Reading a nanobody interface with halocyanin

The starting design is a 119-residue nanobody set against halocyanin from Halomarina oriensis, possibly a single domain of that protein. All structures here are computed, and every verdict on binding comes from a prediction about the interface, with nothing measured.

Target sequence: MVGTVVVRGAEGNAPSAPTVVRPETDHVVQMTPDSFVPETLTVEVGASVGWVNGTGIAHSVTASEGRIPDEAAYFASGGFENEDAARADWEGPREGDVTHDQPYTHTFETPGEYDYFCILHEESMRGTVRVTD

Starting nanobody: QVKLEESGGGLVQAGRSLRLSCAASEHLSSFLLVGWFRQAPGKERESVAVIWSESGYTSYADSVKGRFTISRDNAKKTLYLQMNSLKPEDTAVYYCAARGFDPDSEMSWGQGTQVTVSS

Modelled complex:
């Protein structure tokens, strides 16, 4: 599956590039076919971050439970409360898929380091948000 | 075209153990996830245990944690479920299932194997 891009065009007309919805957040992380850019993002407490996927490749933003500050809210695209729930979504409806018209956003309220990954590319597609006070 | 075939089901007394096997037609690492699901009479199908192929991360339903262990033998293309300390409420048809990496892929299902736990 690596390197394959599936683009969902409209009817059978000439292919068109998907329209990417830009989030109105303080920071933006781009999702490439295999990475988060920037891989490490440093923000201030209270900052909002948006993840944008302009590719035709399925991706998630999934916090690595146990590798975020103890007092922080869990975060995952699709709005799940823990890692098991975020993963279970991919056994069924895949509501956590960040699509070109559905960016994911999160506001970081607790200082510390937040590790996260894409469920489909778990070993190769990882990121970190560092939240400073 | 993925074929999944369960075996090892049967009638077993409560408190005893059973091991299920699932033979796959493809290498297990070619899937995003492989797992065991079950459906008791009159109930919805539920996830029991799943292995996420790339990392080896495992997840379990709360009702089976500490009693069931999922494992795989990639060389044999076989997924296992070790079911210890069986209870009557574990009675169900158990299905092996797998999902590919393609965002449009659907779960592939085995035909199921009956597990019946008697008191």
């Amino acid at each position: 599956m690596v390197g394959t891009v599936v683009v969902r065009g409209a009817e059978g007309n000439a292919p068109s590039a998907p329209t990417v919805v830009r989030p109105e957040t303080d920071h933006v992380v781009q999702m490439t076919p295999d990475s988060f850019v920037p891989e490490t993002l440093t923000v201030e407490v209270g900052a909002s971050v948006g993840w944008v996927n302009g590719t035709g490749i399925a991706h998630s933003v999934t916090a690595s439970e146990g590798r975020i500050p103890d007092e922080a809210a869990y975060f995952a695209s699709g709005g799940f409360e823990n890692e098991d729930a975020a993963r279970a979504d991919w056994e069924g409806p895949r509501e956590g898929d960040v699509t070109h018209d559905q960016p994911y956003t999160h506001t970081f309220e607790t200082p510390g380091e937040y590790d996260y990954f894409c469920i489909l590319h778990e070993e190769s597609m990882r990121g970190t948000v560092r939240v400073t006070d | 075209q993925v074929k999944l075939e369960e075996s090892g089901g049967g009638l077993v007394q409560a408190g005893r153990s059973l091991r299920l096997s699932c033979a796959a037609s493809e290498h297990l690492s070619s899937f995003l996830l492989v797992g065991w699901f079950r459906q008791a009479p009159g109930k919805e199908r539920e996830s029991v245990a799943v292995i996420w192929s790339e990392s080896g991360y495992t997840s379990y339903a709360d009702s089976v944690k500490g009693r069931f262990t999922i494992s795989r033998d990639n060389a044999k293309k076989t997924l296992y479920l070790q079911m210890n300390s069986l209870k009557p409420e574990d009675t169900a048809v158990y299905y092996c299932a797998a999902r590919g990496f393609d965002p449009d892929s659907e779960m592939s299902w085995g035909q199921g194997t009956q597990v019946t736990v008697s008191s």

Residues are numbered sequentially along each chain, without an antibody numbering scheme. In the binder's CDR1, Leu32 rests on target Leu120 and Leu33 on target Glu91, which also meets binder framework residues Phe37 and Ser47. In CDR2, Trp52 lies against target Arg87, Trp90 and Ile119, while binder Glu54, Ser55 and Tyr57 reach the acidic target residues Glu83, Asp84, Glu122 and Glu123. CDR3 meets target Ala58, Trp90, Gly92, Arg94 and Leu120.

Each trial changes the binder and is compared with the parent sequence, meaning the best design so far.

Trial 1. Does Phe101→Met/Asp102→Ala/Asp104→Gly/Ser105→His reduce predicted binding to the target?

Result: Yes, it reduces it sharply. In the parent, Phe101 lies against target Leu120, and the other three residues only graze target Arg94. The variant has no reliable placement on the target. Removing two negative charges near an arginine may matter, as may a more flexible CDR3, but the four changes cannot be separated.

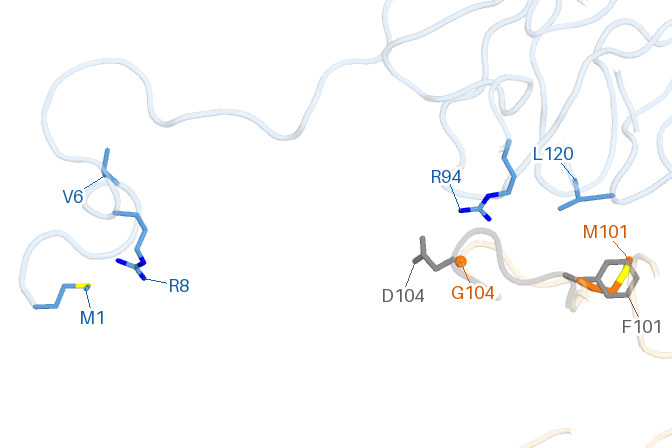
Phe101→Met and Asp104→Gly with target Arg94 and Leu120, showing old side chains in gray, new ones in orange and target residues in blue. The close-ups each come from a single predicted structure, whose polar contacts are dashed; some don't hold up in repeat predictions, and the text doesn't count them.

Trial 2. In predicted binding, is Leu32→Phe/Glu54→Leu an improvement or a regression over the parent sequence?

Result: A large regression. Binder Glu54 hydrogen-bonds to the backbone of target Glu122 and Glu123, which a leucine side chain cannot do, and Phe32 brings a bulkier ring to the spot beside target Leu120. Either could explain why the model cannot settle on a complex.

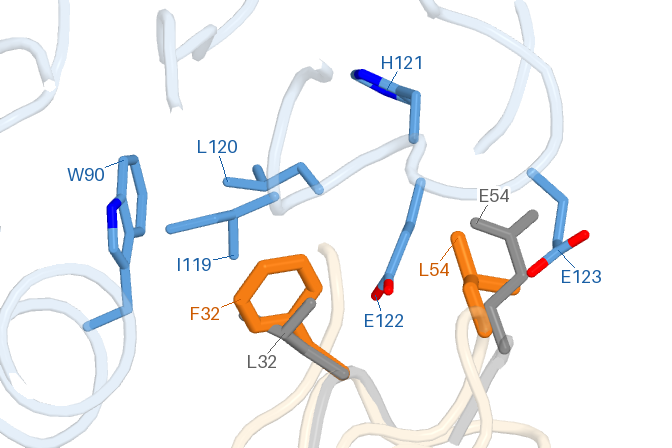
Leu32→Phe and Glu54→Leu overlaid on the parent's pose, with target Leu120, Glu122 and Glu123.

Trial 3. Is Leu32→Ile/Trp52→Leu/Tyr57→Trp/Pro103→Gln expected to be a weaker or stronger partner for the target?

Result: Much weaker, it appears, with no dependable binding arrangement. Leu52 gives up the broad ring that covers target Arg87, Trp90 and Ile119, and Trp57 lacks the hydroxyl suited to bonding with target Asp84. The binder's contacts with target Leu120 and Ala58 are altered too, so no single cause stands out.

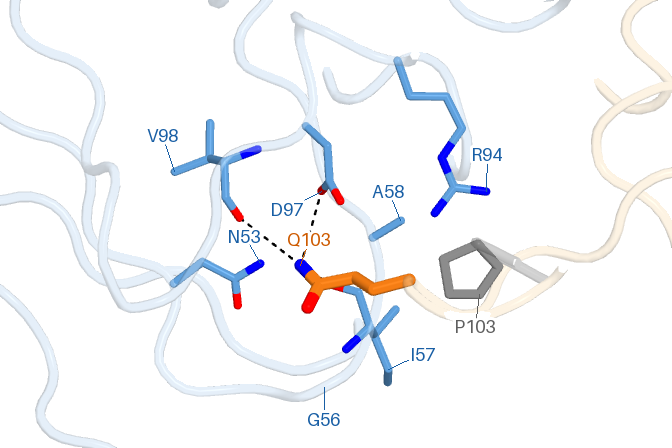
Pro103→Gln with target Ala58 and Arg94.

Trial 4. Is Leu32→Tyr/Leu33→Phe/Trp52→Tyr/Arg99→Ala predicted to strengthen or weaken binding?

Result: Predicted to weaken it greatly. Binder Arg99 hydrogen-bonds to the backbone of target Trp90 and Gly92, a role that alanine's methyl group cannot fill. The ring at 52 also shrinks as both CDR1 side chains grow. With no trustworthy model of the complex, their separate effects are unknown.

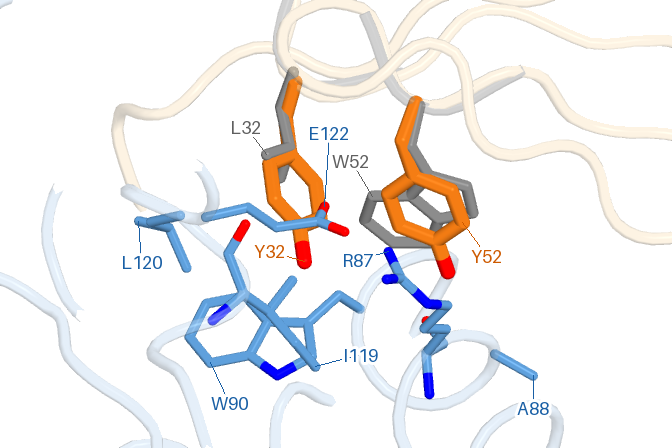
Leu32→Tyr and Trp52→Tyr overlaid on the parent's pose, with target Arg87, Trp90, Ile119 and Leu120.

Trial 5. What is the net effect on predicted binding of Leu33→Phe/Thr58→Arg/Ser59→Asn/Phe101→Tyr?

Result: A net gain. Phe33 keeps leucine's contact with target Glu91 and extends to target Trp90. Asn59 hydrogen-bonds to the backbone of target Asp84, which serine only brushed. Arg58 comes just within reach of that aspartate, and binder Lys65 forms a salt bridge with it.

Meanwhile, Tyr101 makes only faint contact with target Leu120, and binder Arg99 loses its bond to target Gly92 and its packing against target Arg94. The added contacts plausibly outweigh these losses, though no one change can claim the credit. All four enter the parent sequence.

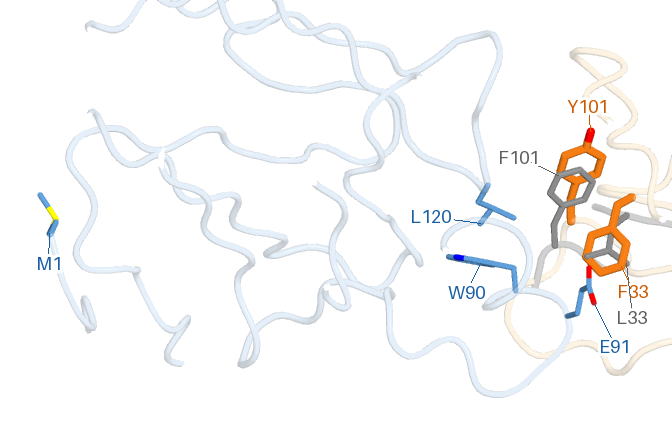
Leu33→Phe and Phe101→Tyr with target Trp90, Glu91 and Leu120.

Trial 6. Does Phe33→Tyr/Asp104→Ile confer improved recognition of the target in the model?

Result: No, predicted recognition worsens greatly, and the binder's position becomes uncertain. Tyr33 adds a hydroxyl where phenylalanine fits against target Trp90 and Glu91, perhaps without room for it. Ile104 removes a negative charge near target Arg94, although that contact is marginal.

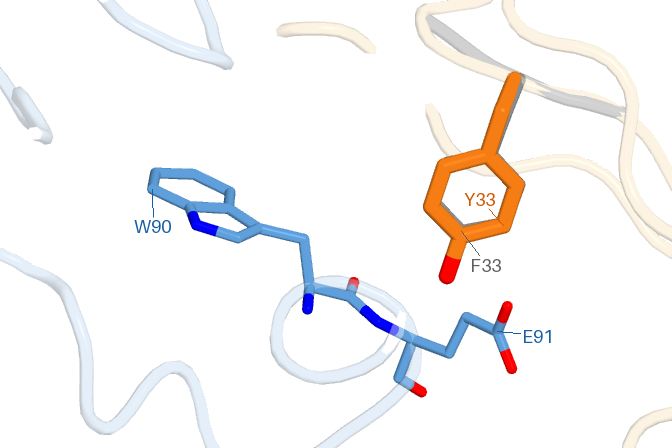
Phe33→Tyr overlaid on the parent's pose, with target Trp90 and Glu91.

Trial 7. Does Tyr57→Trp/Pro103→Ile reduce predicted binding?

Result: Yes, severely, leaving no credible docked arrangement. Binder Tyr57 lies along target Glu83 and Arg87 and bonds to Asp84, a combination the larger tryptophan may not reproduce. Binder Pro103 touches target Ala58 and makes a backbone hydrogen bond to target Arg94. Isoleucine keeps those backbone atoms but lacks the ring that may hold them in place.

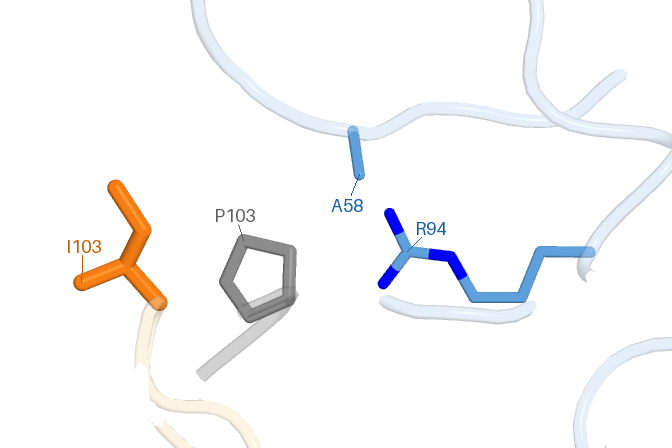
Pro103→Ile overlaid on the parent's pose, with target Ala58 and Arg94.

Trial 8. In predicted binding, is Phe33→His/Pro103→Gln an improvement or a regression?

Result: A steep regression, with no well-defined complex. His33 offers target Trp90 and Glu91 a smaller, more polar ring, while Gln103 may loosen the loop beside target Arg94. Proline's replacement is again associated with a loss, but has not been tested alone.

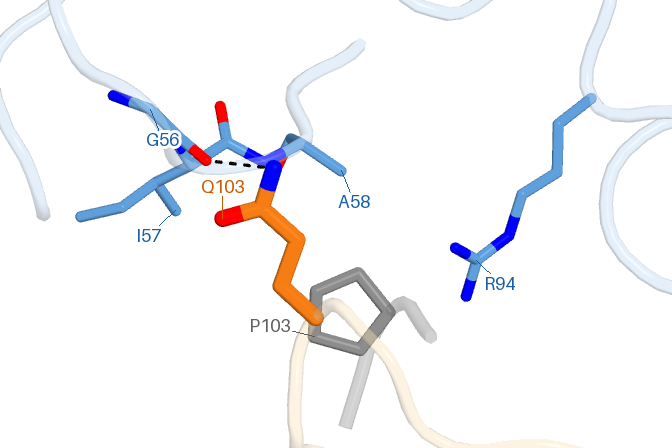
Pro103→Gln with target Ala58 and Arg94.

Trial 9. Is Glu54→Asn/Asn59→Tyr expected to be a weaker or stronger partner?

Result: Stronger, it appears. In the parent, Glu54 bonds to the backbone of target Glu123 but also sits close to its negative charge. Neutral Asn54 keeps the packing without that bond or the like-charge pairing. Tyr59 rests against target Asp84 in place of asparagine's hydrogen bond, and the salt bridge from binder Lys65 disappears. Since polar contacts are lost, relief of repulsion is a plausible but unproven explanation. Both changes are carried forward.

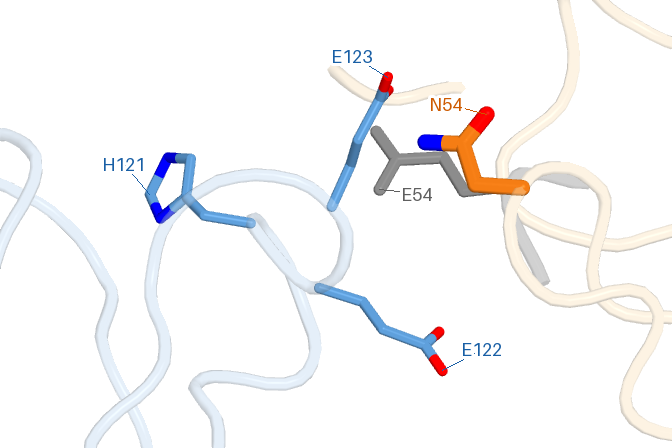
Glu54→Asn with target His121, Glu122 and Glu123.

Trial 10. Is Leu32→His/Asn54→Asp predicted to strengthen or weaken binding?

Result: Predicted to weaken it markedly, with no secure fit to the target. His32 replaces a leucine that now touches target Trp90 as well as Leu120. Asp54 returns a negative charge beside target Glu123. Glutamate was tolerated there earlier, but the shorter aspartate may incur the repulsion without reaching a compensating backbone bond.

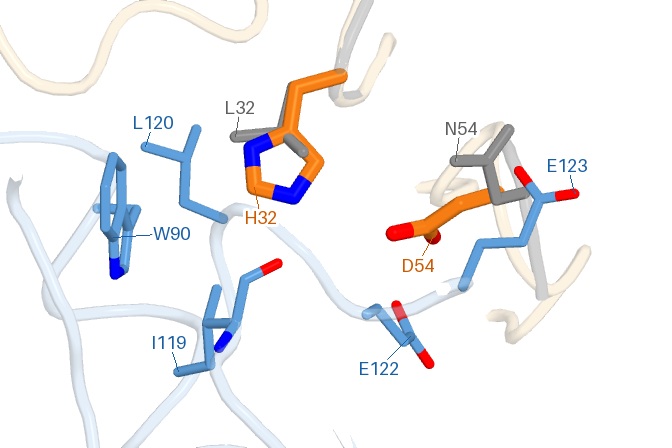
Leu32→His and Asn54→Asp overlaid on the parent's pose, with target Trp90, Leu120 and Glu123.

Trial 11. What is the net effect on predicted binding of Tyr57→Val/Tyr59→Asp?

Result: A large net loss. Val57 is probably too short to span target Glu83 and Arg87, and its side chain cannot hydrogen-bond to Asp84. Asp59 places a like charge next to that same target aspartate. Both are plausible reasons why no convincing complex emerges.

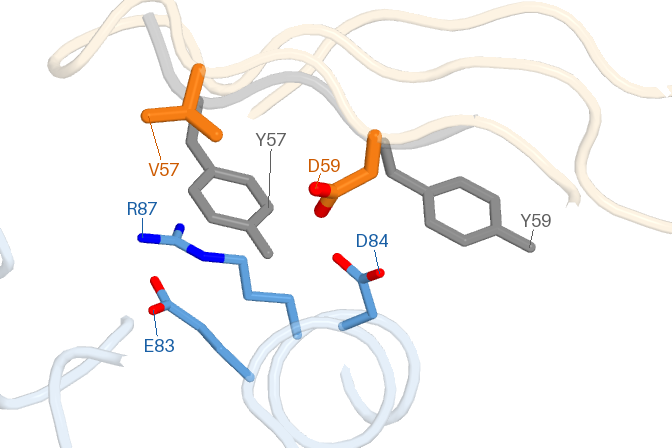
Tyr57→Val and Tyr59→Asp overlaid on the parent's pose, with target Glu83, Asp84 and Arg87.

Trial 12. Does Leu32→Val/Trp52→Glu/Tyr57→Arg/Tyr59→His confer improved recognition in the model?

Result: No, predicted recognition is far worse, and the placement is unreliable. Val32 and Glu52 offer less nonpolar surface to target Trp90, Ile119 and Leu120. Arg57 might suit target Glu83 and Asp84, but it also faces the positive Arg87, and His59 alters the packing on Asp84. Stripping so much aromatic surface from CDR2 may be the main cost.

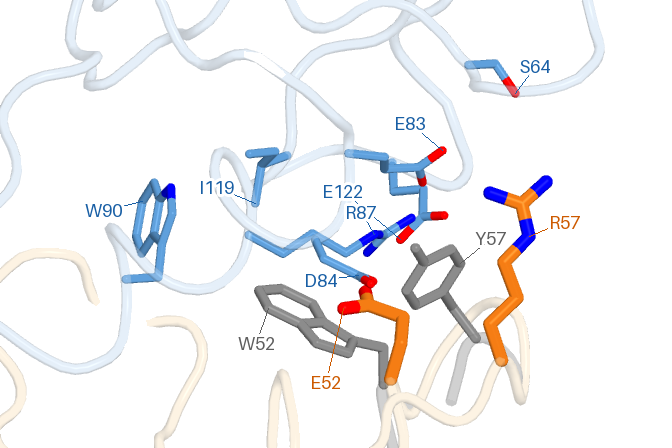
Trp52→Glu and Tyr57→Arg overlaid on the parent's pose, with target Glu83, Asp84, Arg87, Trp90 and Ile119.

Trial 13. Does Leu32→His/Tyr59→Ser reduce predicted binding?

Result: No, it increases it. His32 retains leucine's contacts with target Trp90 and Leu120, and also packs against Ile119 and hydrogen-bonds to its backbone. Ser59 still touches target Asp84, which regains its salt bridge with binder Lys65 and gains a bond to the backbone of binder Tyr60. Binder Trp52 now reaches target Glu91, while binder Phe33 loses target Trp90 and binder Pro103 loses target Ala58.

Histidine seems to suit this spot by combining a compact ring with hydrogen bonding. That casts suspicion on Asp54 in trial 10, although position 59 also differs between the two variants. Both changes join the parent sequence.

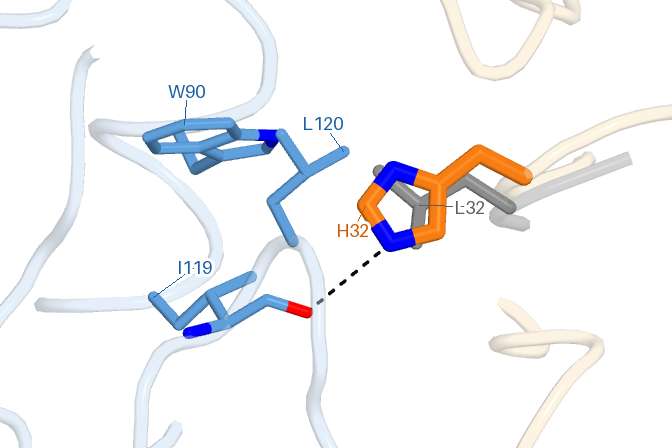
Leu32→His with target Trp90, Ile119 and Leu120.

Trial 14. In predicted binding, is Ser55→Gly/Arg99→Met an improvement or a regression?

Result: A major regression, with no clear binding position. Gly55 removes the hydroxyl that bonds to target Glu122. Met99 relieves a like-charge approach to target Arg94, but cannot replace arginine's hydrogen bonds, now made to the backbone of target Trp90 and Glu91. The lost bonds presumably outweigh that relief.

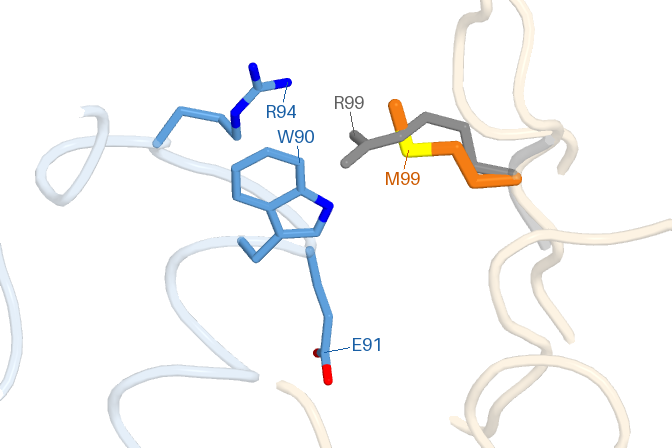
Arg99→Met overlaid on the parent's pose, with target Trp90, Glu91 and Arg94.

Trial 15. Is Arg99→Leu/Tyr101→Val expected to be a weaker or stronger partner?

Result: Far weaker, it appears, and the model offers no firm placement. Binder Tyr101 only skims target Leu120, whereas Leu99 forfeits arginine's bonds to the target backbone. That makes position 99 the likelier cause, though valine could also reshape CDR3.

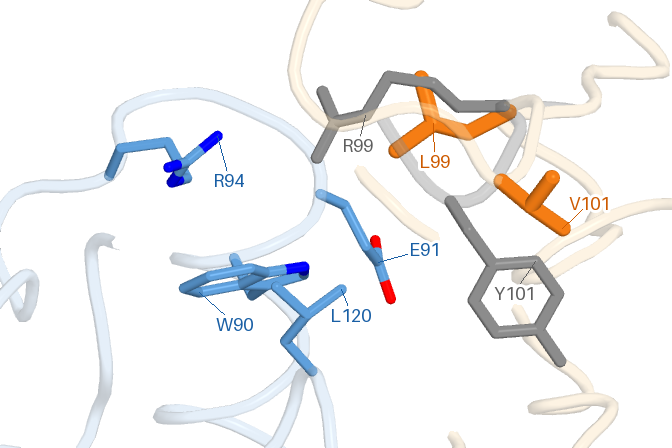
Arg99→Leu and Tyr101→Val overlaid on the parent's pose, with target Trp90, Glu91, Arg94 and Leu120.

The best design overall comes from trial 13. It has a confidently modelled interface and is predicted to bind far better than the start. It carries Leu32→His/Leu33→Phe/Glu54→Asn/Thr58→Arg/Phe101→Tyr, with position 59 back at serine.

Final nanobody: QVKLEESGGGLVQAGRSLRLSCAASEHLSSFHFVGWFRQAPGKERESVAVIWSNSGYRSYADSVKGRFTISRDNAKKTLYLQMNSLKPEDTAVYYCAARGYDPDSEMSWGQGTQVTVSS

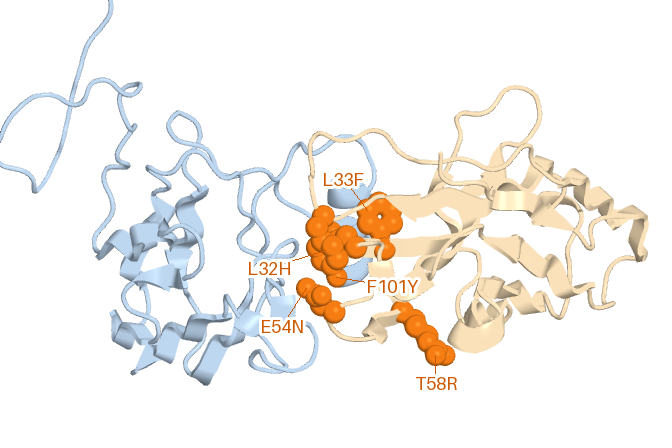
The final complex, with the target in pale blue, the binder in pale orange and side chains that differ from the start as orange spheres.

The predictions favor a binder that covers target Trp90, Glu91, Ile119 and Leu120 with rings: a hydrogen-bonding histidine at 32, phenylalanine at 33 and tryptophan at 52. Along the acidic edges, they favor neutral polar side chains, with binder Asn54 beside target Glu123, Ser55 bonding to Glu122, and Tyr57 and Ser59 at Asp84, where binder Lys65 supplies a countercharge. In CDR3, they favor keeping Arg99 for its bonds to the target backbone, despite the nearby target Arg94, and Pro103, probably for loop shape.

The predictions argue against acidic side chains at binder positions 54 and 59, nonpolar ones at 99, and replacing Trp52, Tyr57 or Pro103. Every trial combines changes, so these preferences are inferences from groups of changes.